User: My target is the relaxosome protein TraY from Rahnella, or possibly one domain of it, and I have an 82-residue minibinder.

Target: MKKKEVRLIVELPMFYDKFLSESSERSFRTKAKEASIRLQDHLNNSLNSIVPDIKKPGVMITLTVGIPMDFNKKLSICAIINAREKSKEASLRIQDHLSRFSGIASIGRRIN

Starting design: SEEERKENKEIAKQAVKINKQIFEQRIGPLFRAAPGGGMLLGQVDALPDELFKKLAAAKEKEWMALKKAFDKDVDKIIKLAQ

Here is the predicted structure of the unmutated complex.
């Protein structure tokens, strides 16, 4: 194994599950891997991005998302800055990414 | 473990560094413009070092509560500058 990953349990509103599933199918990735890449891309753009704590009504889905240790550090820093749990910070960043980009080819190569 | 403690200390250090930058951009102009703002700014300068000490000594699960308490203290000081 070339690099260690940290696993996070992330809850997303069902509203985003459809977008995540469609995006993951187009990219030939699992949903968990798609969410992971979107989270990593989001963390690379800014550590101090403000993502609002918006409650979405409805059922929540749960994913286990793995990210490299380097990105787990970035996530921890962001969670401290925003006074949030890491798993919630990750969830909000994934939701923000899904709301802004229809896909992602690789970290740094978003698709509108 | 010692590696985990070292990692947590580095995370706390970087978080406080970024928090200082955000704080200076948001708060610095308010305090410099207010009468007596220099005295209030002196009170605020110690807060980030105190936050670092608390975060570095704490377990990860305690970080959210510590930062929330810090934000509340900052909000209190902002009201004094107005």
């Amino acid at each position: 194994m070339k690099k260690k990953e940290v696993r996070l349990i992330v809850e997303l509103p069902m509203f985003y599950d459809k977008f995540l599933s469609e995006s993951s199918e187009r990219s030939f990735r699992t949903k968990a891997k798609e969410a992971s890449i979107r989270l990593q891309d989001h963390l690379n753009n800014s550590l101090n991005s403000i993502v609002p704590d918006i409650k979405k009504p409805g059922v929540m889905i749960t994913l286990t998302v793995g990210i490299p240790m380097d990105f787990n550090k970035k996530l921890s820093i962001c969670a401290i800055i925003n006074a949030r749990e890491k798993s919630k910070e990750a969830s909000l960043r994934i939701q923000d990414h899904l709301s802004r980009f229809s896909g992602i080819a690789s970290i740094g190569r978003r698709i509108n | 473990s010692e590696e985990e403690r070292k990692e947590n200390k580095e995370i706390a250090k970087q978080a406080v560094k970024i928090n200082k930058q955000i704080f200076e951009q948001r708060i610095g102009p308010l305090f410099r413009a207010a009468p007596g703002g220099g005295m209030l700014l002196g009170q605020v300068d110690a807060l980030p070092d105190e936050l670092f000490k608390k975060l570095a000594a704490a377990k990860e699960k305690e970080w959210m509560a510590l930062k929330k308490a810090f934000d509340k203290d900052v909000d209190k000081i902002i009201k004094l500058a107005q």

How does the binder sit?

Expert: The structures and outcomes I describe are all computed predictions, not measurements. The binder's first and third helices meet a helical stretch of the target and nearby loops. From the first helix, Glu7 forms a salt bridge with target Lys73, while Ile11, Gln14, Ala15 and Ile18 cover target Lys73, Ser76, Ile77, Ile80 and Ile81, with Ile18 also reaching Leu47 and Asn48.

From the third helix, Trp63 rests on target Ile80, Met64 lies along the target's Ala83–Arg84–Glu85 loop, and Glu60 pairs with target Lys86. Binder Lys67 hydrogen-bonds to the backbone of target Ile81.

User: How do Glu7→Lys and Ile22→Thr together alter the interaction?

Expert: The predicted interaction is greatly diminished. In the parent, the best design so far, Glu7 pairs with target Lys73 and Ile22 grazes target Asn48 and Ile81. The variant has no reliable placement. Lysine facing lysine could repel, but the more polar threonine may also contribute.

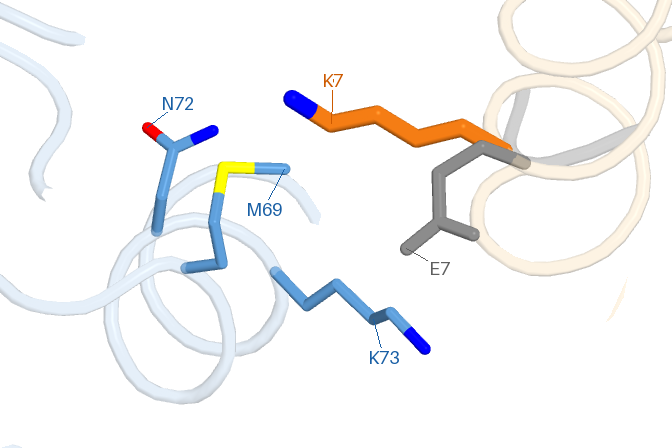
Glu7→Lys overlaid on the parent's pose near target Met69, Asn72 and Lys73, with the old side chain gray, the new one orange and target residues blue. The close-ups each come from a single predicted structure, whose polar contacts are dashed; the text follows the consensus of the predictions, so the two can differ.

User: Would Asp75→Asn hurt the binder's grip?

Expert: Yes, it is predicted to weaken binding severely, leaving the pose uncertain. Asp75, on the third helix, has no lasting contact with the target, so the interface doesn't explain this. Its charge may matter within the binder.

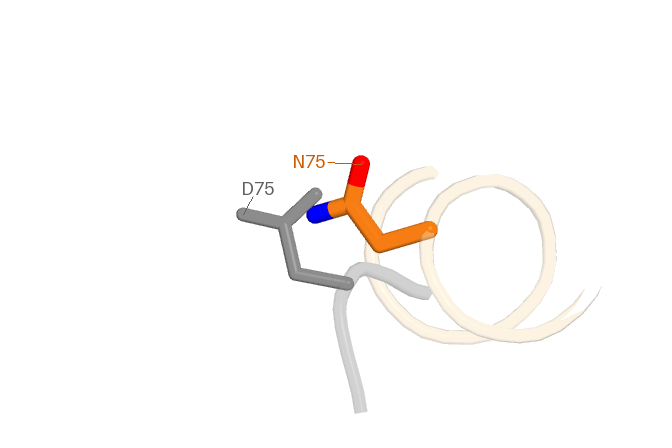
Asp75→Asn, with no target residue close enough to draw.

User: Does Leu80→Ala improve binding?

Expert: Yes, in the prediction, and this variant becomes the parent. Neither side chain at binder position 80, near the end of the third helix, holds on to the target. Alanine suits helices, but any benefit is presumably indirect.

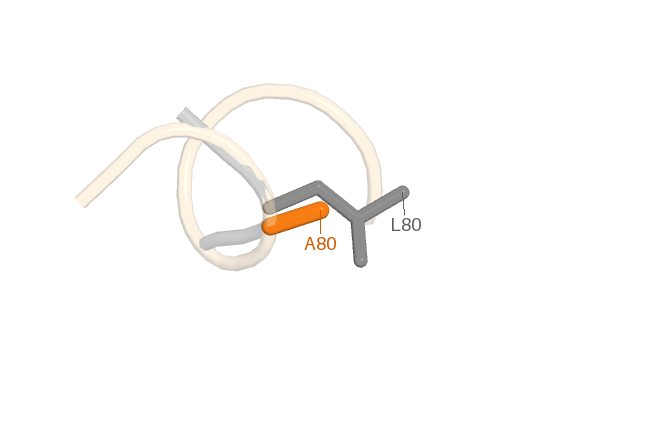
Leu80→Ala, with the old binder overlaid on the new pose and no target residue within drawing range.

User: With Glu10→Tyr and Met64→Asp, is binding tightened or loosened?

Expert: Loosened a great deal, by the look of the prediction, with no dependable pose. Glu10 only brushes target Lys73, whereas Met64 lies against target Ala83, Arg84 and Glu85. A short, charged aspartate probably cannot cover that loop as methionine does, though the tyrosine's share is unknown.

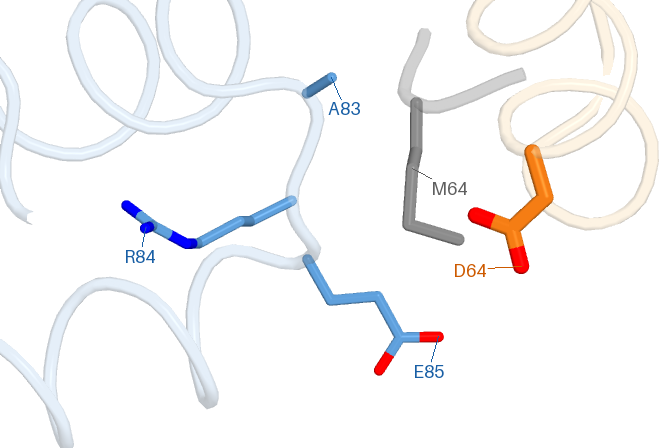
Met64→Asp overlaid on the parent's pose beside target Ala83, Arg84 and Glu85.

User: Can you tell me how binding shifts, if at all, with Lys67→Trp?

Expert: Predicted binding shifts sharply downward. Lys67 leans on target Ile81 and Ala83 and hydrogen-bonds to the Ile81 backbone. A rigid tryptophan is unlikely to reproduce that flexible reach and polar tip, and the variant finds no clear position.

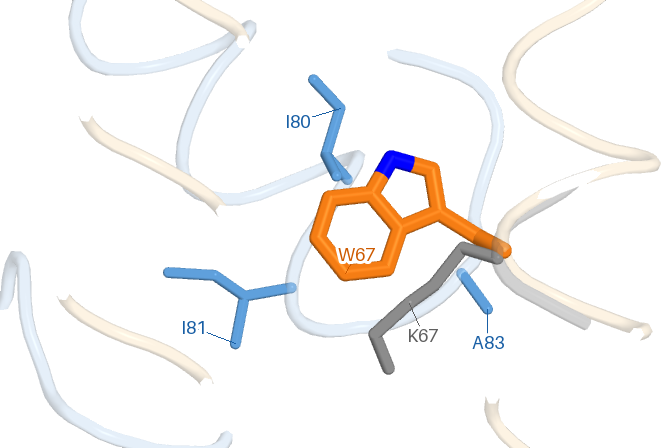
Lys67→Trp overlaid on the parent's pose near target Ile80, Ile81 and Ala83.

User: Is binding enhanced by Val74→Leu?

Expert: No, it is predicted to be much diminished, and the complex becomes uncertain. Val74, on the third helix, makes no regular target contact. The larger leucine might disturb the binder's own packing, but the contacts cannot say.

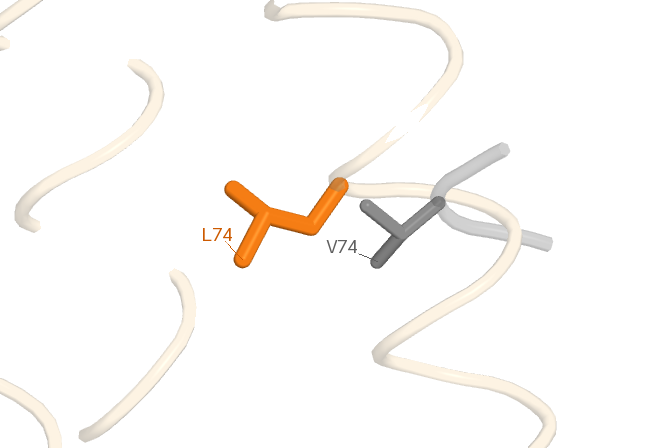
Val74→Leu, with no target residue near enough to show.

User: State how Ile18→Leu with Leu55→Val alters the interaction.

Expert: The modelled interaction is greatly diminished. Ile18 fits against target Asn48 and Ile81, and Leu55, on the second helix, just reaches target Ile80. Both replacements stay hydrophobic, yet no convincing pose remains. That suggests shape matters at one or both positions.

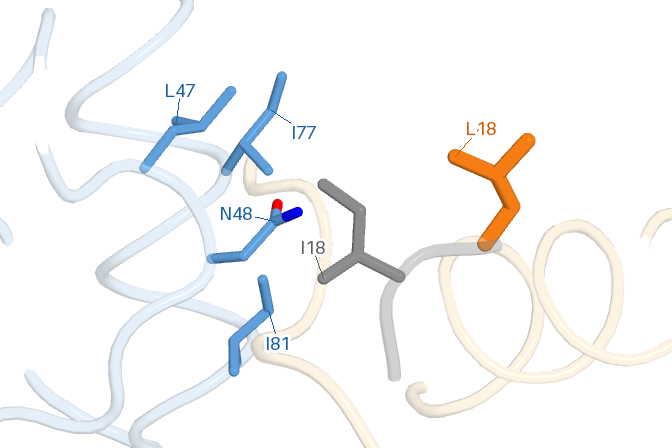
Ile18→Leu overlaid on the parent's pose among target Leu47, Asn48, Ile77 and Ile81.

User: Would Lys9→Ile hurt the grip?

Expert: No, predicted binding holds about steady. Although position 9 is on the first helix, neither side chain engages the target, which probably explains the tolerance. The parent keeps Lys9.

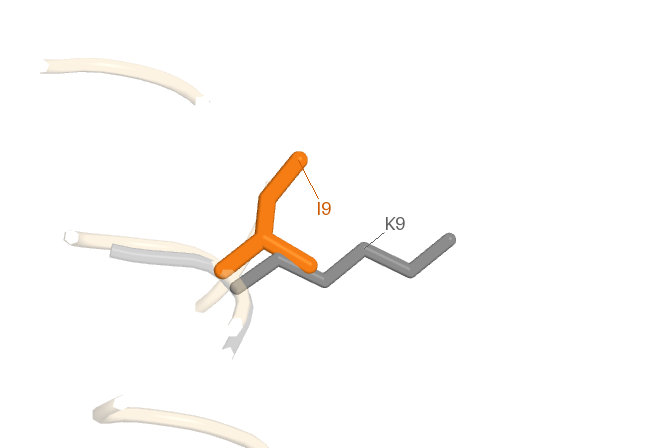
Lys9→Ile, with no target residue within drawing range.

User: Does Ile18→Phe improve binding?

Expert: No, it makes predicted binding far worse. Isoleucine's fit against target Asn48 and Ile81 gives way to an unresolved pose. This change stands alone, so being hydrophobic is apparently not enough here: the site seems to prefer isoleucine's compact, branched shape.

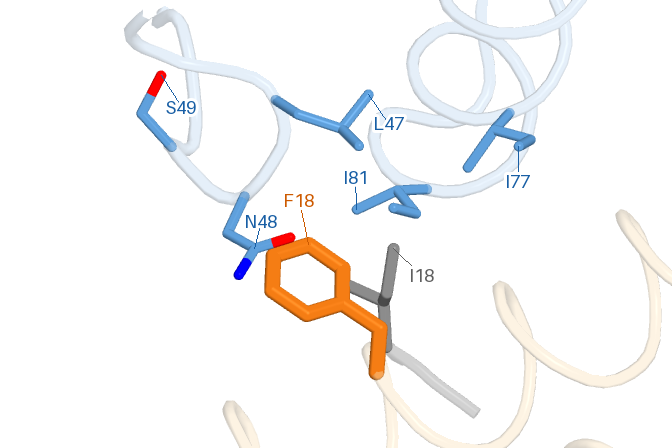
Ile18→Phe overlaid on the parent's pose near target Leu47, Asn48, Ile77 and Ile81.

User: With Ile18→Met and Lys67→Leu, is binding tightened or loosened?

Expert: Loosened drastically in the model, which cannot place the variant with any certainty. Both original residues meet target Ile81. Methionine lacks isoleucine's branching, and leucine's side chain cannot make Lys67's hydrogen bond, so either could be responsible.

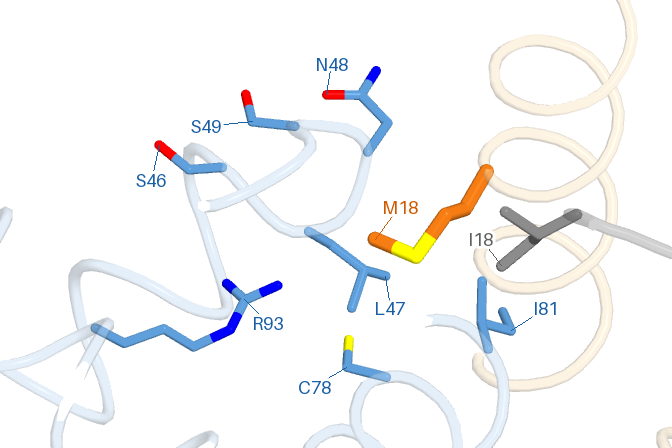
Ile18→Met near target Leu47, Asn48, Ser49 and Ile81.

User: How does binding shift, if at all, with Ile18→His and Lys67→Ile?

Expert: It is predicted to shift far downward, without a trustworthy pose. Histidine brings a polar ring to a position that met target Ile81, while isoleucine removes the amine that bonded to that residue's backbone. Their effects cannot be separated.

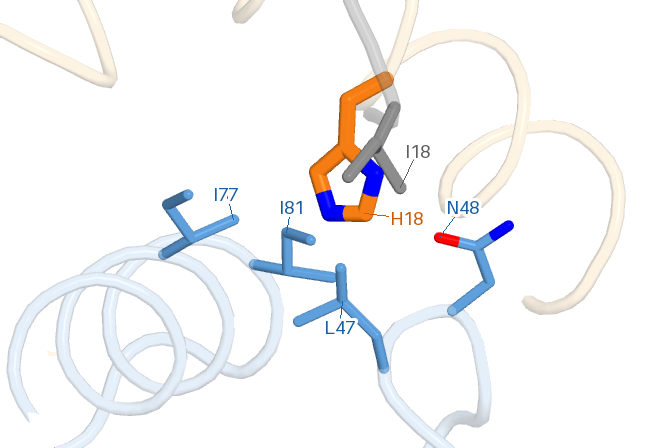
Ile18→His overlaid on the parent's pose among target Leu47, Asn48, Ile77 and Ile81.

User: Is binding enhanced by Trp63→Ile?

Expert: No, computed binding is heavily diminished. Trp63 covers target Ile80, and with isoleucine there the binder has no settled position. The smaller side chain probably cannot replace the broad surface of the rings.

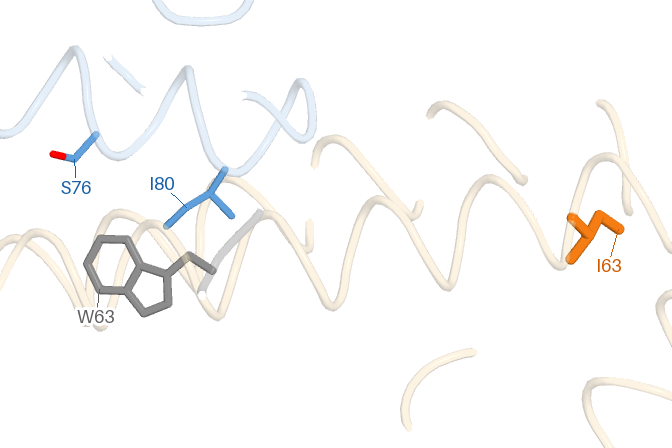
Trp63→Ile overlaid on the parent's pose beside target Ser76 and Ile80.

User: How do Glu7→Arg and Ile11→Val alter the interaction?

Expert: The predicted interaction is much diminished, and the pose is in doubt. In this parent Glu7 only skims target Lys73, while Ile11 nestles against target Lys73, Ser76 and Ile77. Valine may fall short of that surface, and arginine may repel the lysine.

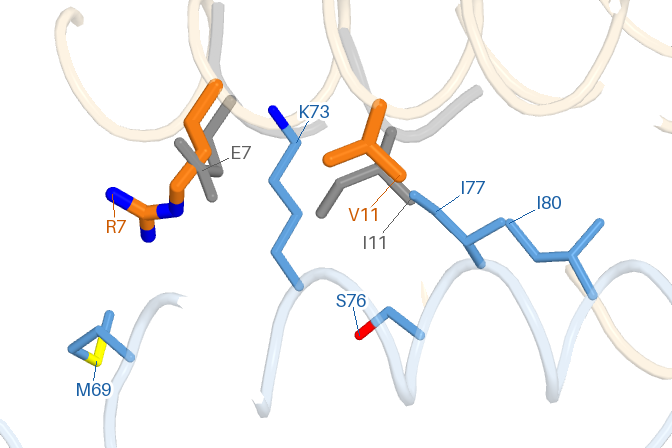
Ile11→Val and Glu7→Arg overlaid on the parent's pose near target Lys73, Ser76, Ile77 and Ile80.

User: Would Glu7→Gln with Ile11→Leu hurt the grip?

Expert: Yes, it is expected to weaken binding greatly, again with no secure placement. Glutamine is neutral, so repulsion from target Lys73 cannot explain both pairs. What they share is the loss of Glu7's negative charge and Ile11's particular shape, and either could matter.

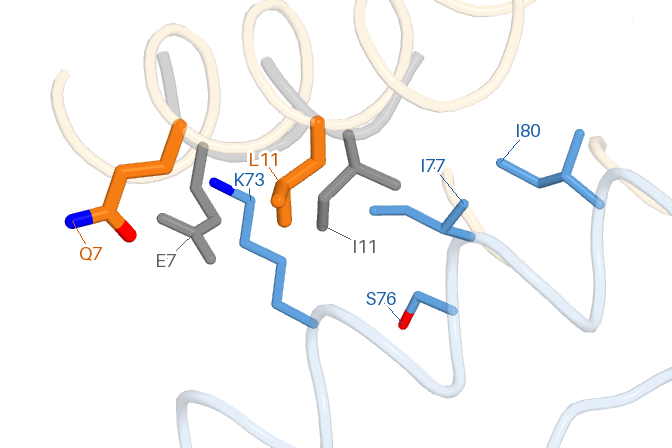
Ile11→Leu and Glu7→Gln overlaid on the parent's pose near target Lys73, Ser76, Ile77 and Ile80.

User: Does Leu55→Val alone improve binding?

Expert: No, predicted binding is far worse and the pose uncertain. Leu55's contact with target Ile80 is slight, so the shorter valine, which suits helices less, may also upset the binder's packing. This change could account for the earlier result with Ile18→Leu, leaving that leucine's effect unknown.

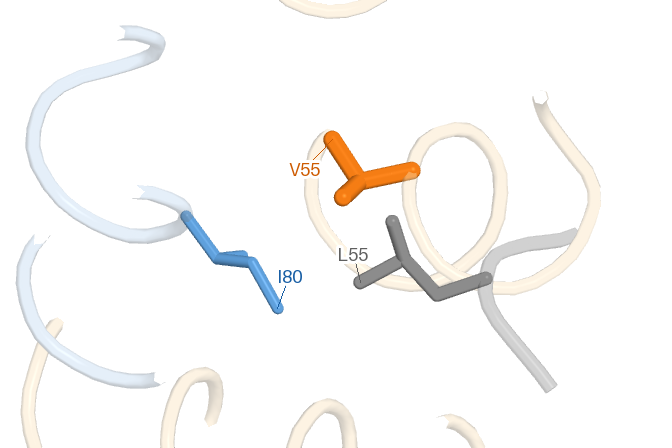
Leu55→Val beside target Ile80.

User: With Glu10→Asp and Gln14→Trp, is binding tightened or loosened?

Expert: Loosened substantially, going by the prediction, which yields no firm arrangement. Gln14 lies on target Ile77, where tryptophan may be too bulky. Aspartate keeps Glu10's charge near target Lys73 but is shorter and less suited to a helix, so it may contribute too.

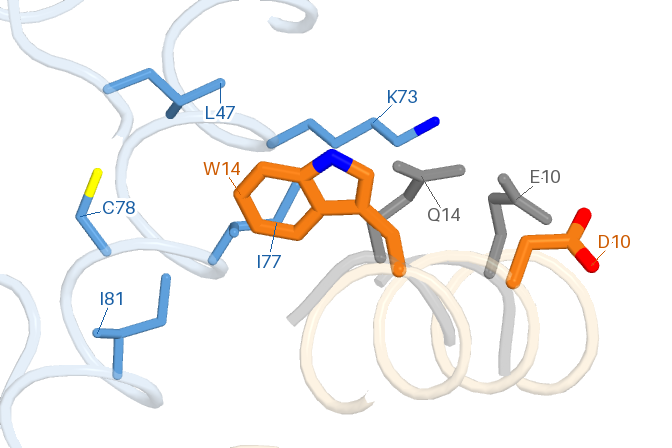
Gln14→Trp and Glu10→Asp overlaid on the parent's pose near target Leu47, Lys73, Ile77 and Ile81.

User: How does binding shift, if at all, with Ile27→Tyr and Pro48→Glu?

Expert: Predicted binding shifts upward, and both changes are kept. Binder positions 27 and 48, on the first and second helices, have no sustained target contact before or after. However, Leu55 now sits properly against target Ile80. The pair may adjust how the second helix lies, though neither change can be credited alone.

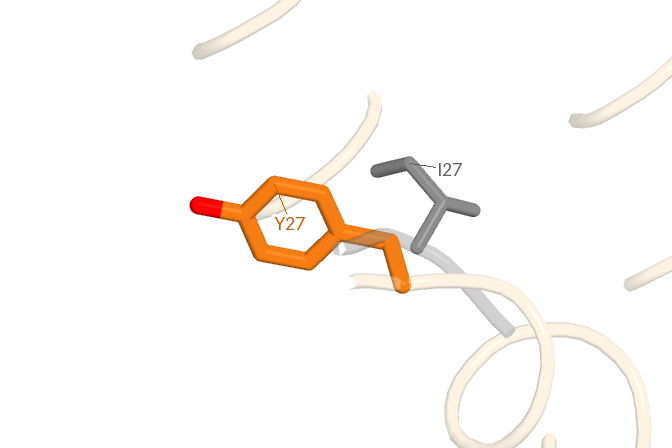
Ile27→Tyr, with no target residue close enough to draw.

User: Which design comes out best overall?

Expert: The one carrying Leu80→Ala, Ile27→Tyr and Pro48→Glu. It is predicted to bind far better than the starting design, with a well-defined interface.

Final design: SEEERKENKEIAKQAVKINKQIFEQRYGPLFRAAPGGGMLLGQVDALEDELFKKLAAAKEKEWMALKKAFDKDVDKIIKAAQ

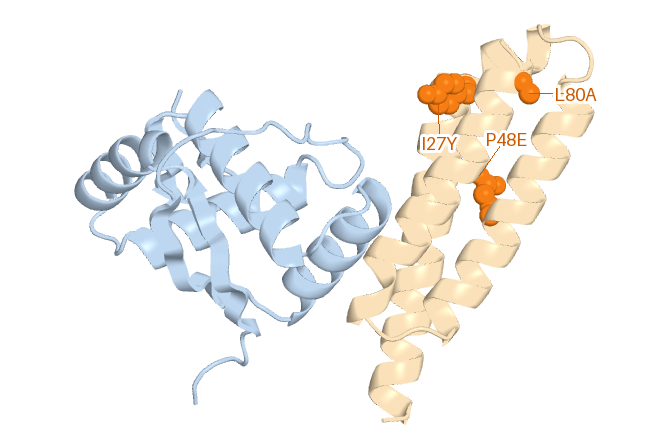
The whole final complex, with the target pale blue, the binder pale orange and side chains that differ from the start as orange spheres.

User: So what does this target want from a binder?

Expert: The predictions favor close-fitting cover for the target's Ile77, Ile80 and Ile81. On the binder, that means branched isoleucines at 11 and 18, slender Gln14 over target Ile77, and small Ala15, Leu55 and broad Trp63 around target Ile80. Beside that patch, Met64 follows the target's loop, Lys67 offers a long side chain that hydrogen-bonds to the target Ile81 backbone, and Glu60 supplies a negative charge for target Lys86.

The evidence is clearest at binder positions 18, 55, 63 and 67, each changed alone. Positions 11, 14 and 64 change only in pairs, and Ala15 and Glu60 are untested.

The predictions argue against aromatic rings at 18 or 67, smaller side chains at 55 or 63 and, less certainly, losing the acidic residues near target Lys73. They favor keeping these contacts and looking for gains elsewhere in the binder, with care: even the mild Val74→Leu and Asp75→Asn, away from the target, are predicted to be very costly.